# Side-chain recognition at the surface of a CysQ family protein

The target is a 3'(2'),5'-bisphosphate nucleotidase CysQ family protein from Caulobacteraceae, or possibly one domain of it: PIRVRERPADAVALVSHSISDEDALRLAARNGCTQWQGMDSSLKFCLIAEGRFDAYPRTGPTSEWDTAAGQAVLEAAGGRVLAEDGRPLAYGKPGFLNGPFSAIGA

The starting design is an 85-residue minibinder: GDDDDDDDDEEDIAFLKRLKKLIKRVGKEDREKVVRALEIVSMKAKHKAKKNSELAKLLKEVVRDMIEEYPEQKDELEKILKLVS

Modelled complex:
């Protein structure tokens, strides 16, 4: 069965290629990760769900269409996708726009 | 930024291929979540599928595979199949 991994000491965040190395390091640390890797694609959710990576923090804008399917897969594997307020990322918002979020394995 | 816009046909195809591999690996309590993921991808992709026969074929394949594996979700999955047909 698909399952997020237990978080290792050297946890790895996935981030968009569009952000600077400085911001990537900052976002990784904010999510308890010591490493990061760039990737563009909703596959980030799937890789966390498969236990290959640990977090995907996002500060840039996304549409609900960009996150909903990945969120469903990650949640099925025991992960979470959290908005800034710490609650699950909600859907049906005006304009179908997300604010910042963190997709998290363990 | 708008760097993770997943509107590209290649992105939908890649996601569907990975989802297809995951169907048998999802626990019974989580199947609804995966069906919802397929519904969302299908709504996103339905206009593109009219112009891209590979995408259209893959969507139908994934839906049919899920009907076989998740018979308790059959009614919802058949709605999705109509959406992409």
């Amino acid at each position: 069965p698909i399952r997020v991994r237990e978080r290792p000491a050297d946890a790895v965040a996935l981030v968009s290629h569009s952000i600077s190395d400085e911001d990537a390091l900052r976002l990784a640390a904010r999510n308890g990760c010591t490493q990061w890797q760039g990737m563009d694609s909703s596959l980030k959710f799937c890789l966390i769900a498969e236990g290959r990576f640990d977090a995907y923090p996002r500060t840039g804008p996304t549409s609900e269409w960009d996150t909903a399917a990945g969120q469903a897969v990650l949640e099925a594997a025991g992960g979470r996708v959290l908005a800034e307020d710490g609650r699950p990322l909600a859907y049906g918002k005006p304009g179908f726009l997300n604010g910042p979020f963190s997709a998290i394995g363990a | 930024g708008d760097d993770d816009d997943d509107d590209d046909d290649e992105e939908d195809i890649a996601f569907l291929k990975r989802l297809k591999k995951l169907i048998k690996r999802v626990g019974k309590e989580d199947r609804e979540k995966v069906v919802r993921a397929l519904e969302i991808v299908s709504m996103k992709a339905k206009h593109k599928a009219k112009k891209n026969s590979e995408l259209a074929k893959l969507l139908k394949e994934v839906v049919r595979d899920m009907i076989e594996e998740y018979p308790e979700q059959k009614d919802e999955l058949e709605k999705i199949l109509k959406l992409v047909s």

The site is mostly helical. The target's A68, A69, G70, A72 and A76 offer a surface of small side chains, accompanied by the bulkier W65, I2 and L43, by C46, and by polar groups including S41, E50 and R58. The binder meets it with its first two helices and an acidic N-terminal loop.

All structures and binding effects described here are computed, and none has been measured. Each trial makes swaps in the best binder so far, called the parent.

## Trial 1. R18L/A37K

In the starting binder, R18 lies against target L43 and C46 and forms a salt bridge with target E50, while A37 rests on target A69. Here is what R18L/A37K is predicted to do: it lowers affinity sharply. No reliable pose emerges, and both swaps are dropped. Leucine cannot pair with a carboxylate, and lysine may be too long for the alanine's place, so either could be responsible.

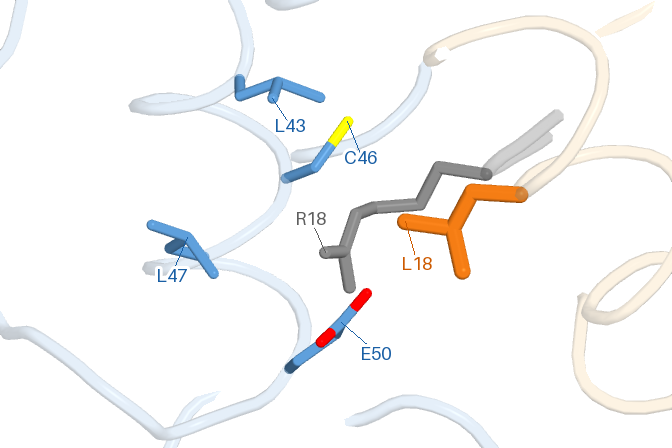
R18L, overlaid on the parent's pose near target L43, C46, L47 and E50, with the old side chain gray, the new one orange and target residues blue. Dashes in these pictures mark polar contacts in a single prediction; the text follows the consensus of the predictions, so the two can differ.

## Trial 2. G1E/D4E/V34A

Binder D4 makes a salt bridge with target R58, whereas G1 and V34 have no lasting contact. The predicted verdict on G1E/D4E/V34A is a severely impaired binder, and the parent stays. The model cannot place the variant with confidence. Since D4E preserves the charge, the old contacts offer no clear explanation.

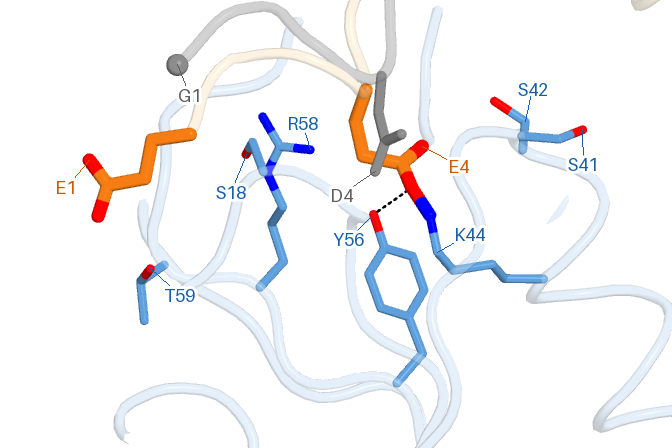
D4E and G1E, with target residues including S18, S41 and R58.

## Trial 3. A37G/M43Q/E76K

Of these three binder residues, only A37 touches the target, at A69. In comparison to the parent, the binder carrying A37G/M43Q/E76K shows a large predicted gain in affinity, and it becomes the new parent.

G37 only grazes target A68 and A69, and Q43 and K76 remain out of contact. Elsewhere, binder V34 now packs against target V73, and binder D3 no longer sits near the like charge of target D40. Removing a methyl group may let the second helix settle closer, although glycine's share cannot be separated from that of the other swaps.

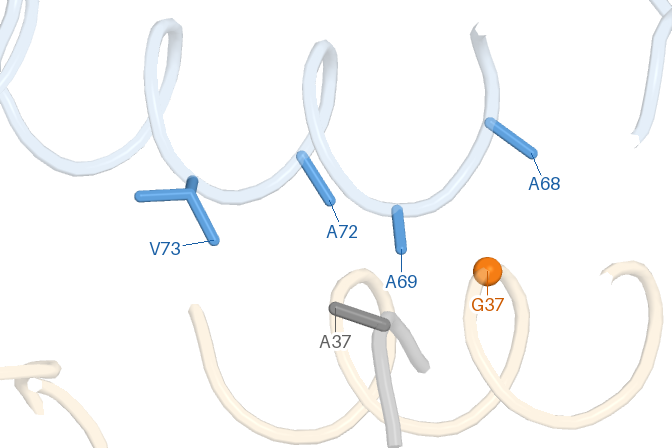
A37G, with target A68, A69, A72 and V73.

## Trial 4. E11H/G37F/I40L

Binder E11 lies against target D40 and S41, with a backbone hydrogen bond to the serine. G37 skims target A68 and A69, and I40 sits against target W65, A68 and Y91. Predicted binding after E11H/G37F/I40L is far worse than the parent's, so the swaps are discarded. No dependable pose is found. A phenyl ring in glycine's small space is a plausible cause, but the other swaps also alter interface residues.

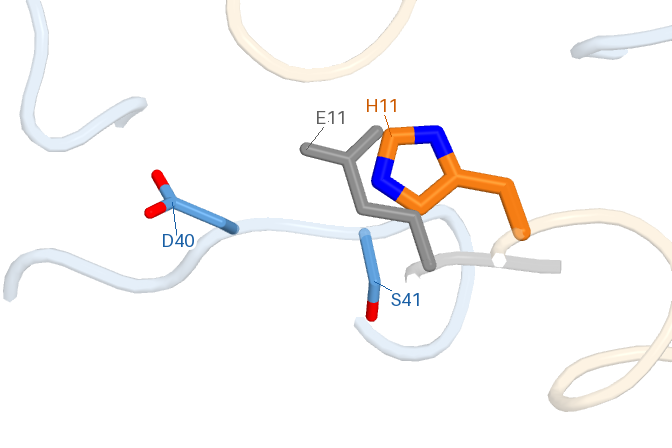
E11H, with target D40 and S41.

## Trial 5. V26I/K33N

Binder V26 just reaches target A76, while K33 lies on target A72 and pairs with target E75. According to the structural model, V26I/K33N increases binding, and both swaps are carried forward.

I26 now packs properly against target A76, whereas N33 loses the salt bridge and only brushes target A72. Isoleucine's extra carbon may fill a small gap, and the lost ion pair appears dispensable in this combination.

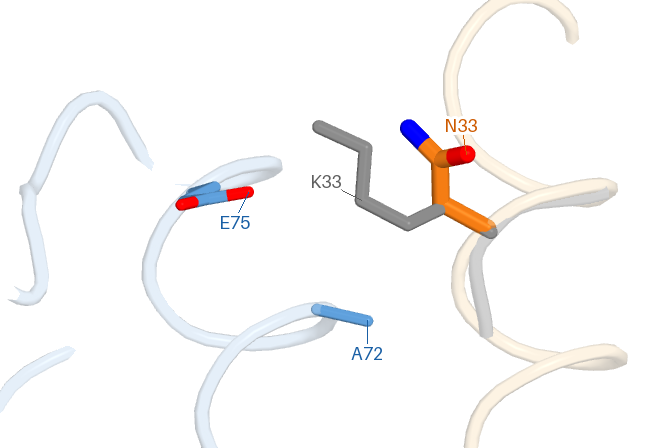
K33N, with target A72 and E75.

## Trial 6. D2M/G37Y

Binder D2 has no steady partner in this parent, and G37 lightly touches target A68 and A69. With D2M/G37Y, the modelled association seems to deteriorate greatly, and the parent is retained.

M2 reaches target W65 and Y37 lies on target A69, but the pose shifts. Binder E11 loses its backbone hydrogen bond to target S41, and binder D30 approaches the like-charged target E75. The ring may be wedging the helix out of place, at a cost that new contacts do not repay.

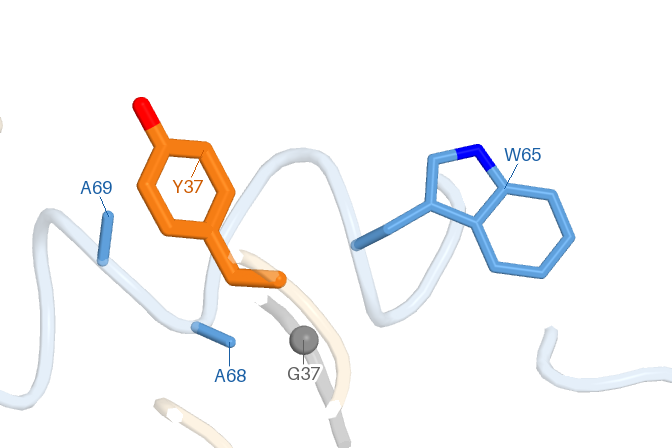
G37Y, with the parent overlaid on the variant's pose near target W65, A68 and A69.

## Trial 7. D5E/E11Q/A49G

Binder D5 and A49 make no regular contact, while E11 bonds to target S41 and sits close to the like charge of target D40. The predicted effect of D5E/E11Q/A49G is to keep affinity about unchanged, so the parent stands.

Q11 preserves the backbone hydrogen bond and adds another to the backbone of target S41. E5 grazes target D66, and G49 touches nothing. Position 11 apparently does not need its charge, though removing the possible repulsion brings no evident benefit here.

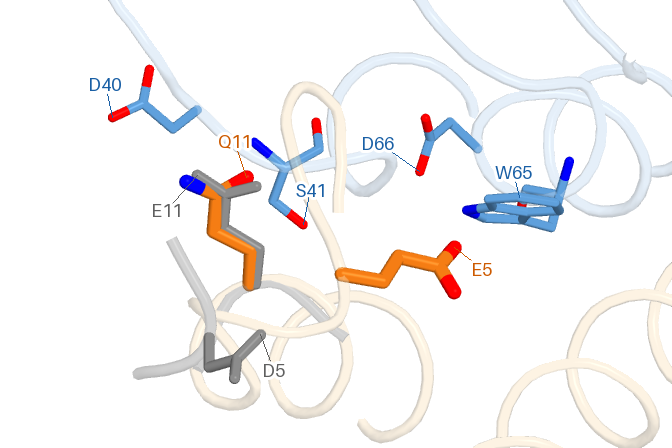
E11Q and D5E, with target D40, S41, W65 and D66.

## Trial 8. G27P/L59A

Neither G27, in a binder loop, nor L59, in its third helix, holds a contact with the target. For G27P/L59A, the computed verdict is an equivalent binder, and the swaps are not kept.

P27 brushes target P1, I2 and A76, while A59 stays clear. Binder I40 gains packing against target E64 and Y91, but binder I26 loses its packing on target A76. These changes may simply cancel.

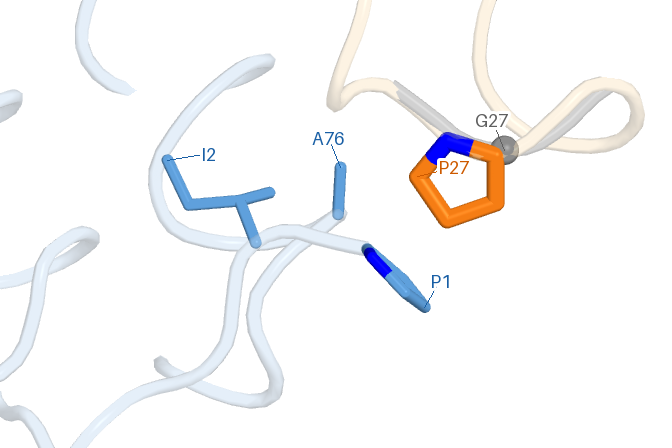
G27P, with target P1, I2 and A76.

## Trial 9. L19K/L22I/N33Q

Binder L22 nestles against target I2, C46 and E50. L19 and N33 make glancing contact with target V73 and A72, respectively. Compared with the parent, the binder carrying L19K/L22I/N33Q shows a heavy loss of predicted affinity and is set aside. Its placement is too uncertain to assign contacts. Lysine may bring charge into a nonpolar region, or isoleucine's earlier branch may spoil the leucine's fit.

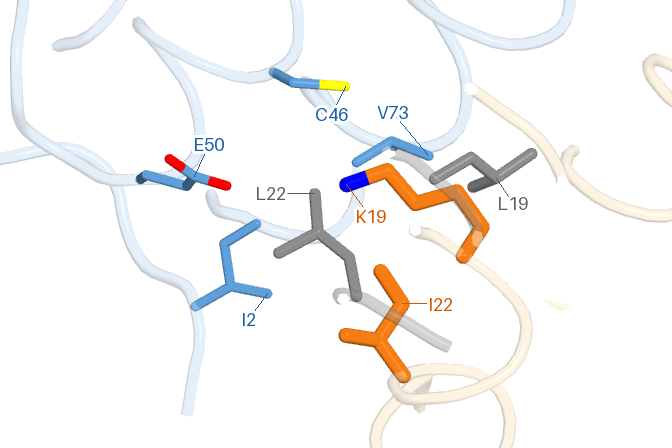
L22I and L19K, with target I2, C46, E50 and V73.

## Trial 10. R18Y/D30A

Binder R18 rests on target L43 and C46 and pairs with target E50, despite the nearby positive charge of target R52. Binder D30 lies against target A76. Binding after R18Y/D30A is expected to be much worse than the parent's, and neither swap is adopted. The model settles on no credible pose. As in trial 1, loss of the arginine's salt bridge is a likely contributor, though again it is not the only change.

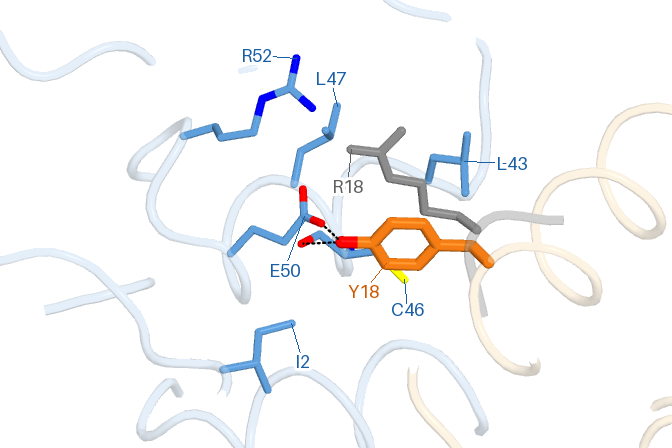
R18Y, with target residues including L43, C46, E50 and R52.

## Trial 11. A14E/K44E

Binder A14 skims target S41 and L43, while binder K44 lies along target W65 and forms a salt bridge with target D66. According to the model, A14E/K44E greatly decreases binding, leaving the parent in place.

E44 still contacts the tryptophan, but the salt bridge is gone, and E14 now presses on target L43. An acid near an aspartate and another against a leucine could both be costly.

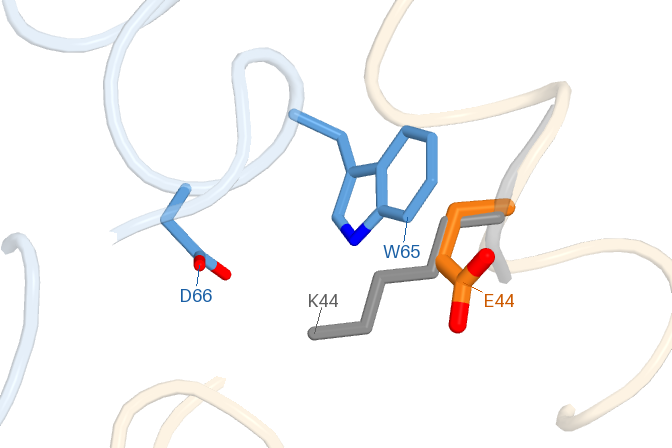
K44E, with target W65 and D66.

## Trial 12. R18M/I26L

Binder R18 combines packing on target L43 and C46 with its salt bridge to target E50, and I26 sits against target A76. With R18M/I26L, the predicted association seems to weaken drastically, so the parent remains.

The pose moves. M18 contacts target I2, C46, E50 and V73, but L26 scarcely reaches target A76, and binder E11 loses its backbone bond to target S41. Methionine offers a flexible chain without a charge, which suggests that the ion pair helps hold the helix in register. Leucine's different shape may also contribute.

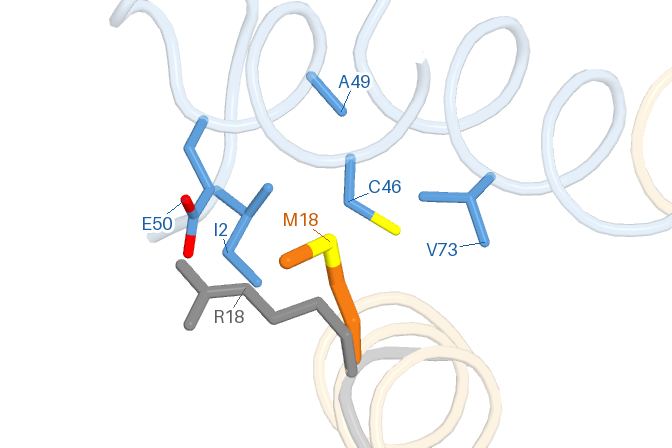
R18M, with the parent overlaid on the variant's pose near target I2, C46, A49, E50 and V73.

## Trial 13. D7L/V41F

Binder D7 has no persistent contact, and binder V41 lightly touches target W65 and A69. Here is what D7L/V41F does in the prediction: it raises affinity. The variant becomes the parent.

L7 makes no steady contact and F41 merely grazes target W65, although binder R18 gains packing against target L47. The swapped residues' own contacts do not explain the gain, which may arise indirectly from how the helices sit.

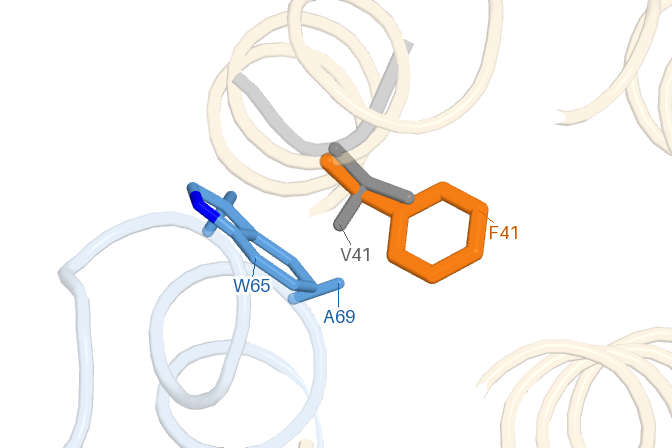
V41F, with target W65 and A69.

## Trial 14. G37D/K44M

Binder G37 skims target A68 and A69, and in this parent binder K44 contacts only target W65. The predicted verdict for G37D/K44M is a greatly impaired binder, and both swaps are rejected.

M44 keeps the tryptophan contact, and D37 presses against target A68 and A72. Binder R18, I26 and V34 lose packing on target L47, A76 and V73, respectively. A carboxylate among alanines probably adds unwanted bulk and sheds water without finding a partner, though a cost from M44 cannot be excluded.

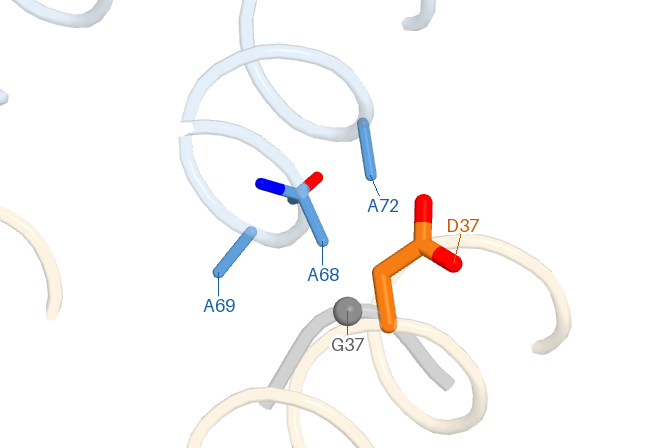
G37D, with target A68, A69 and A72.

## Trial 15. E11R/I26Y

Binder E11 adjoins target D40 and bonds through the backbone to target S41, while I26 rests on target A76. Relative to the parent, the binder carrying E11R/I26Y shows a large computed loss of affinity and is not retained.

R11 forms a salt bridge with target D40. Y26 spreads over target I2, V73 and A76 and hydrogen-bonds to the valine's backbone. However, the pose shifts, and the backbone bonds from binder position 11 to target S41 and from binder R25 to target I2 both disappear. The larger side chains seem to gain local contacts at the expense of the overall fit.

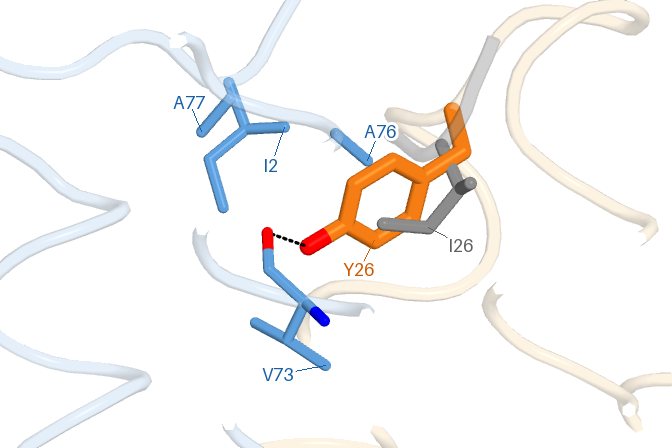
I26Y, with target I2, V73, A76 and A77.

## Trial 16. D2K/R18V/R25F

In this parent, binder D2 pairs with target R58, and R18 pairs with target E50 while lying on target C46 and L47. Binder R25 packs against target I2 and shares a backbone hydrogen bond with it. Predicted binding after D2K/R18V/R25F is far below the parent's, and the swaps are dropped.

K2 loses contact, and V18 reaches only target C46. F25 keeps the backbone bond and packs on target P1 and I2, so the lost salt bridges are the likelier cause.

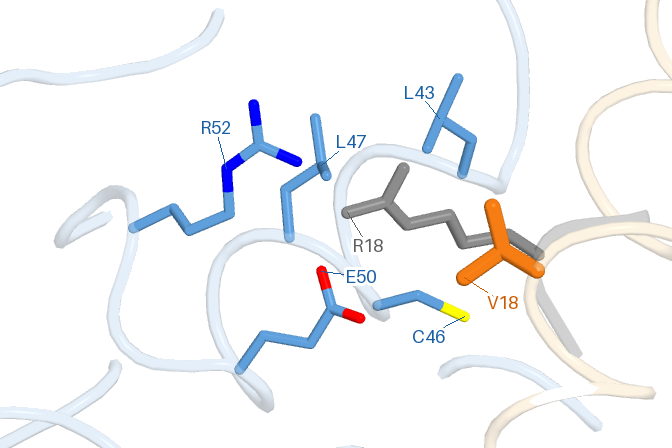
R18V, with target L43, C46, L47, E50 and R52.

## The resulting design

The best design comes from trial 13 and carries D7L/V26I/K33N/A37G/V41F/M43Q/E76K. It is predicted to bind far better than the start, with a confidently modelled interface.

Its sequence is: GDDDDDLDDEEDIAFLKRLKKLIKRIGKEDRENVVRGLEIFSQKAKHKAKKNSELAKLLKEVVRDMIEEYPEQKDKLEKILKLVS

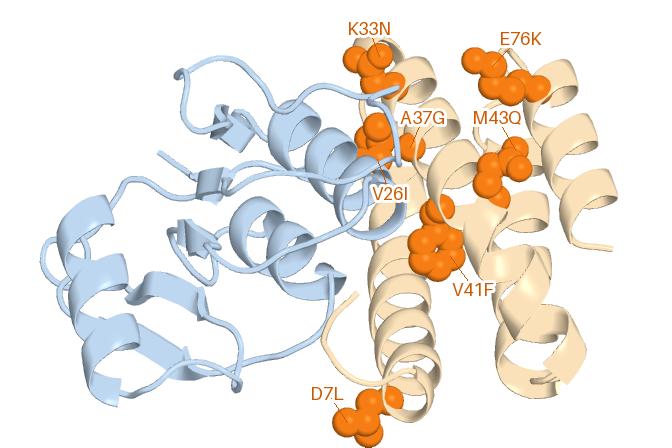
The final complex, with the target pale blue, the binder pale orange and side chains that differ from the start as orange spheres.

## What the target favors

Because swaps always came in groups, preferences at single positions are inferences. On the binder's first helix, the predictions favor arginine at 18, whose chain packs on target C46 and L47 while its tip pairs with target E50. Every variant lacking it fares much worse. Nonpolar F15, never varied, covers target S42, C46, A69 and G70, and L22 fits against target I2, C46 and E50. Binder positions 11 and 25 supply backbone hydrogen bonds to target S41 and I2, with glutamate or glutamine acceptable at 11. At the N-terminus, acidic binder D2 pairs with target R58.

Against the target's alanine-rich surface, the predictions favor modest side chains: glycine at binder position 37, isoleucine at 26 and valine at 34, with D30 resting on target A76. Binder I40 and K44 flank target W65, and lysine at 44 can also reach target D66.

The changes to avoid, on this computed evidence, are bulk or charge at binder position 37, an uncharged residue at 18, an aromatic ring at 26, and probably acids at 14 and 44. Added contacts appear to be a poor trade when they displace the binder and break its backbone hydrogen bonds to the target.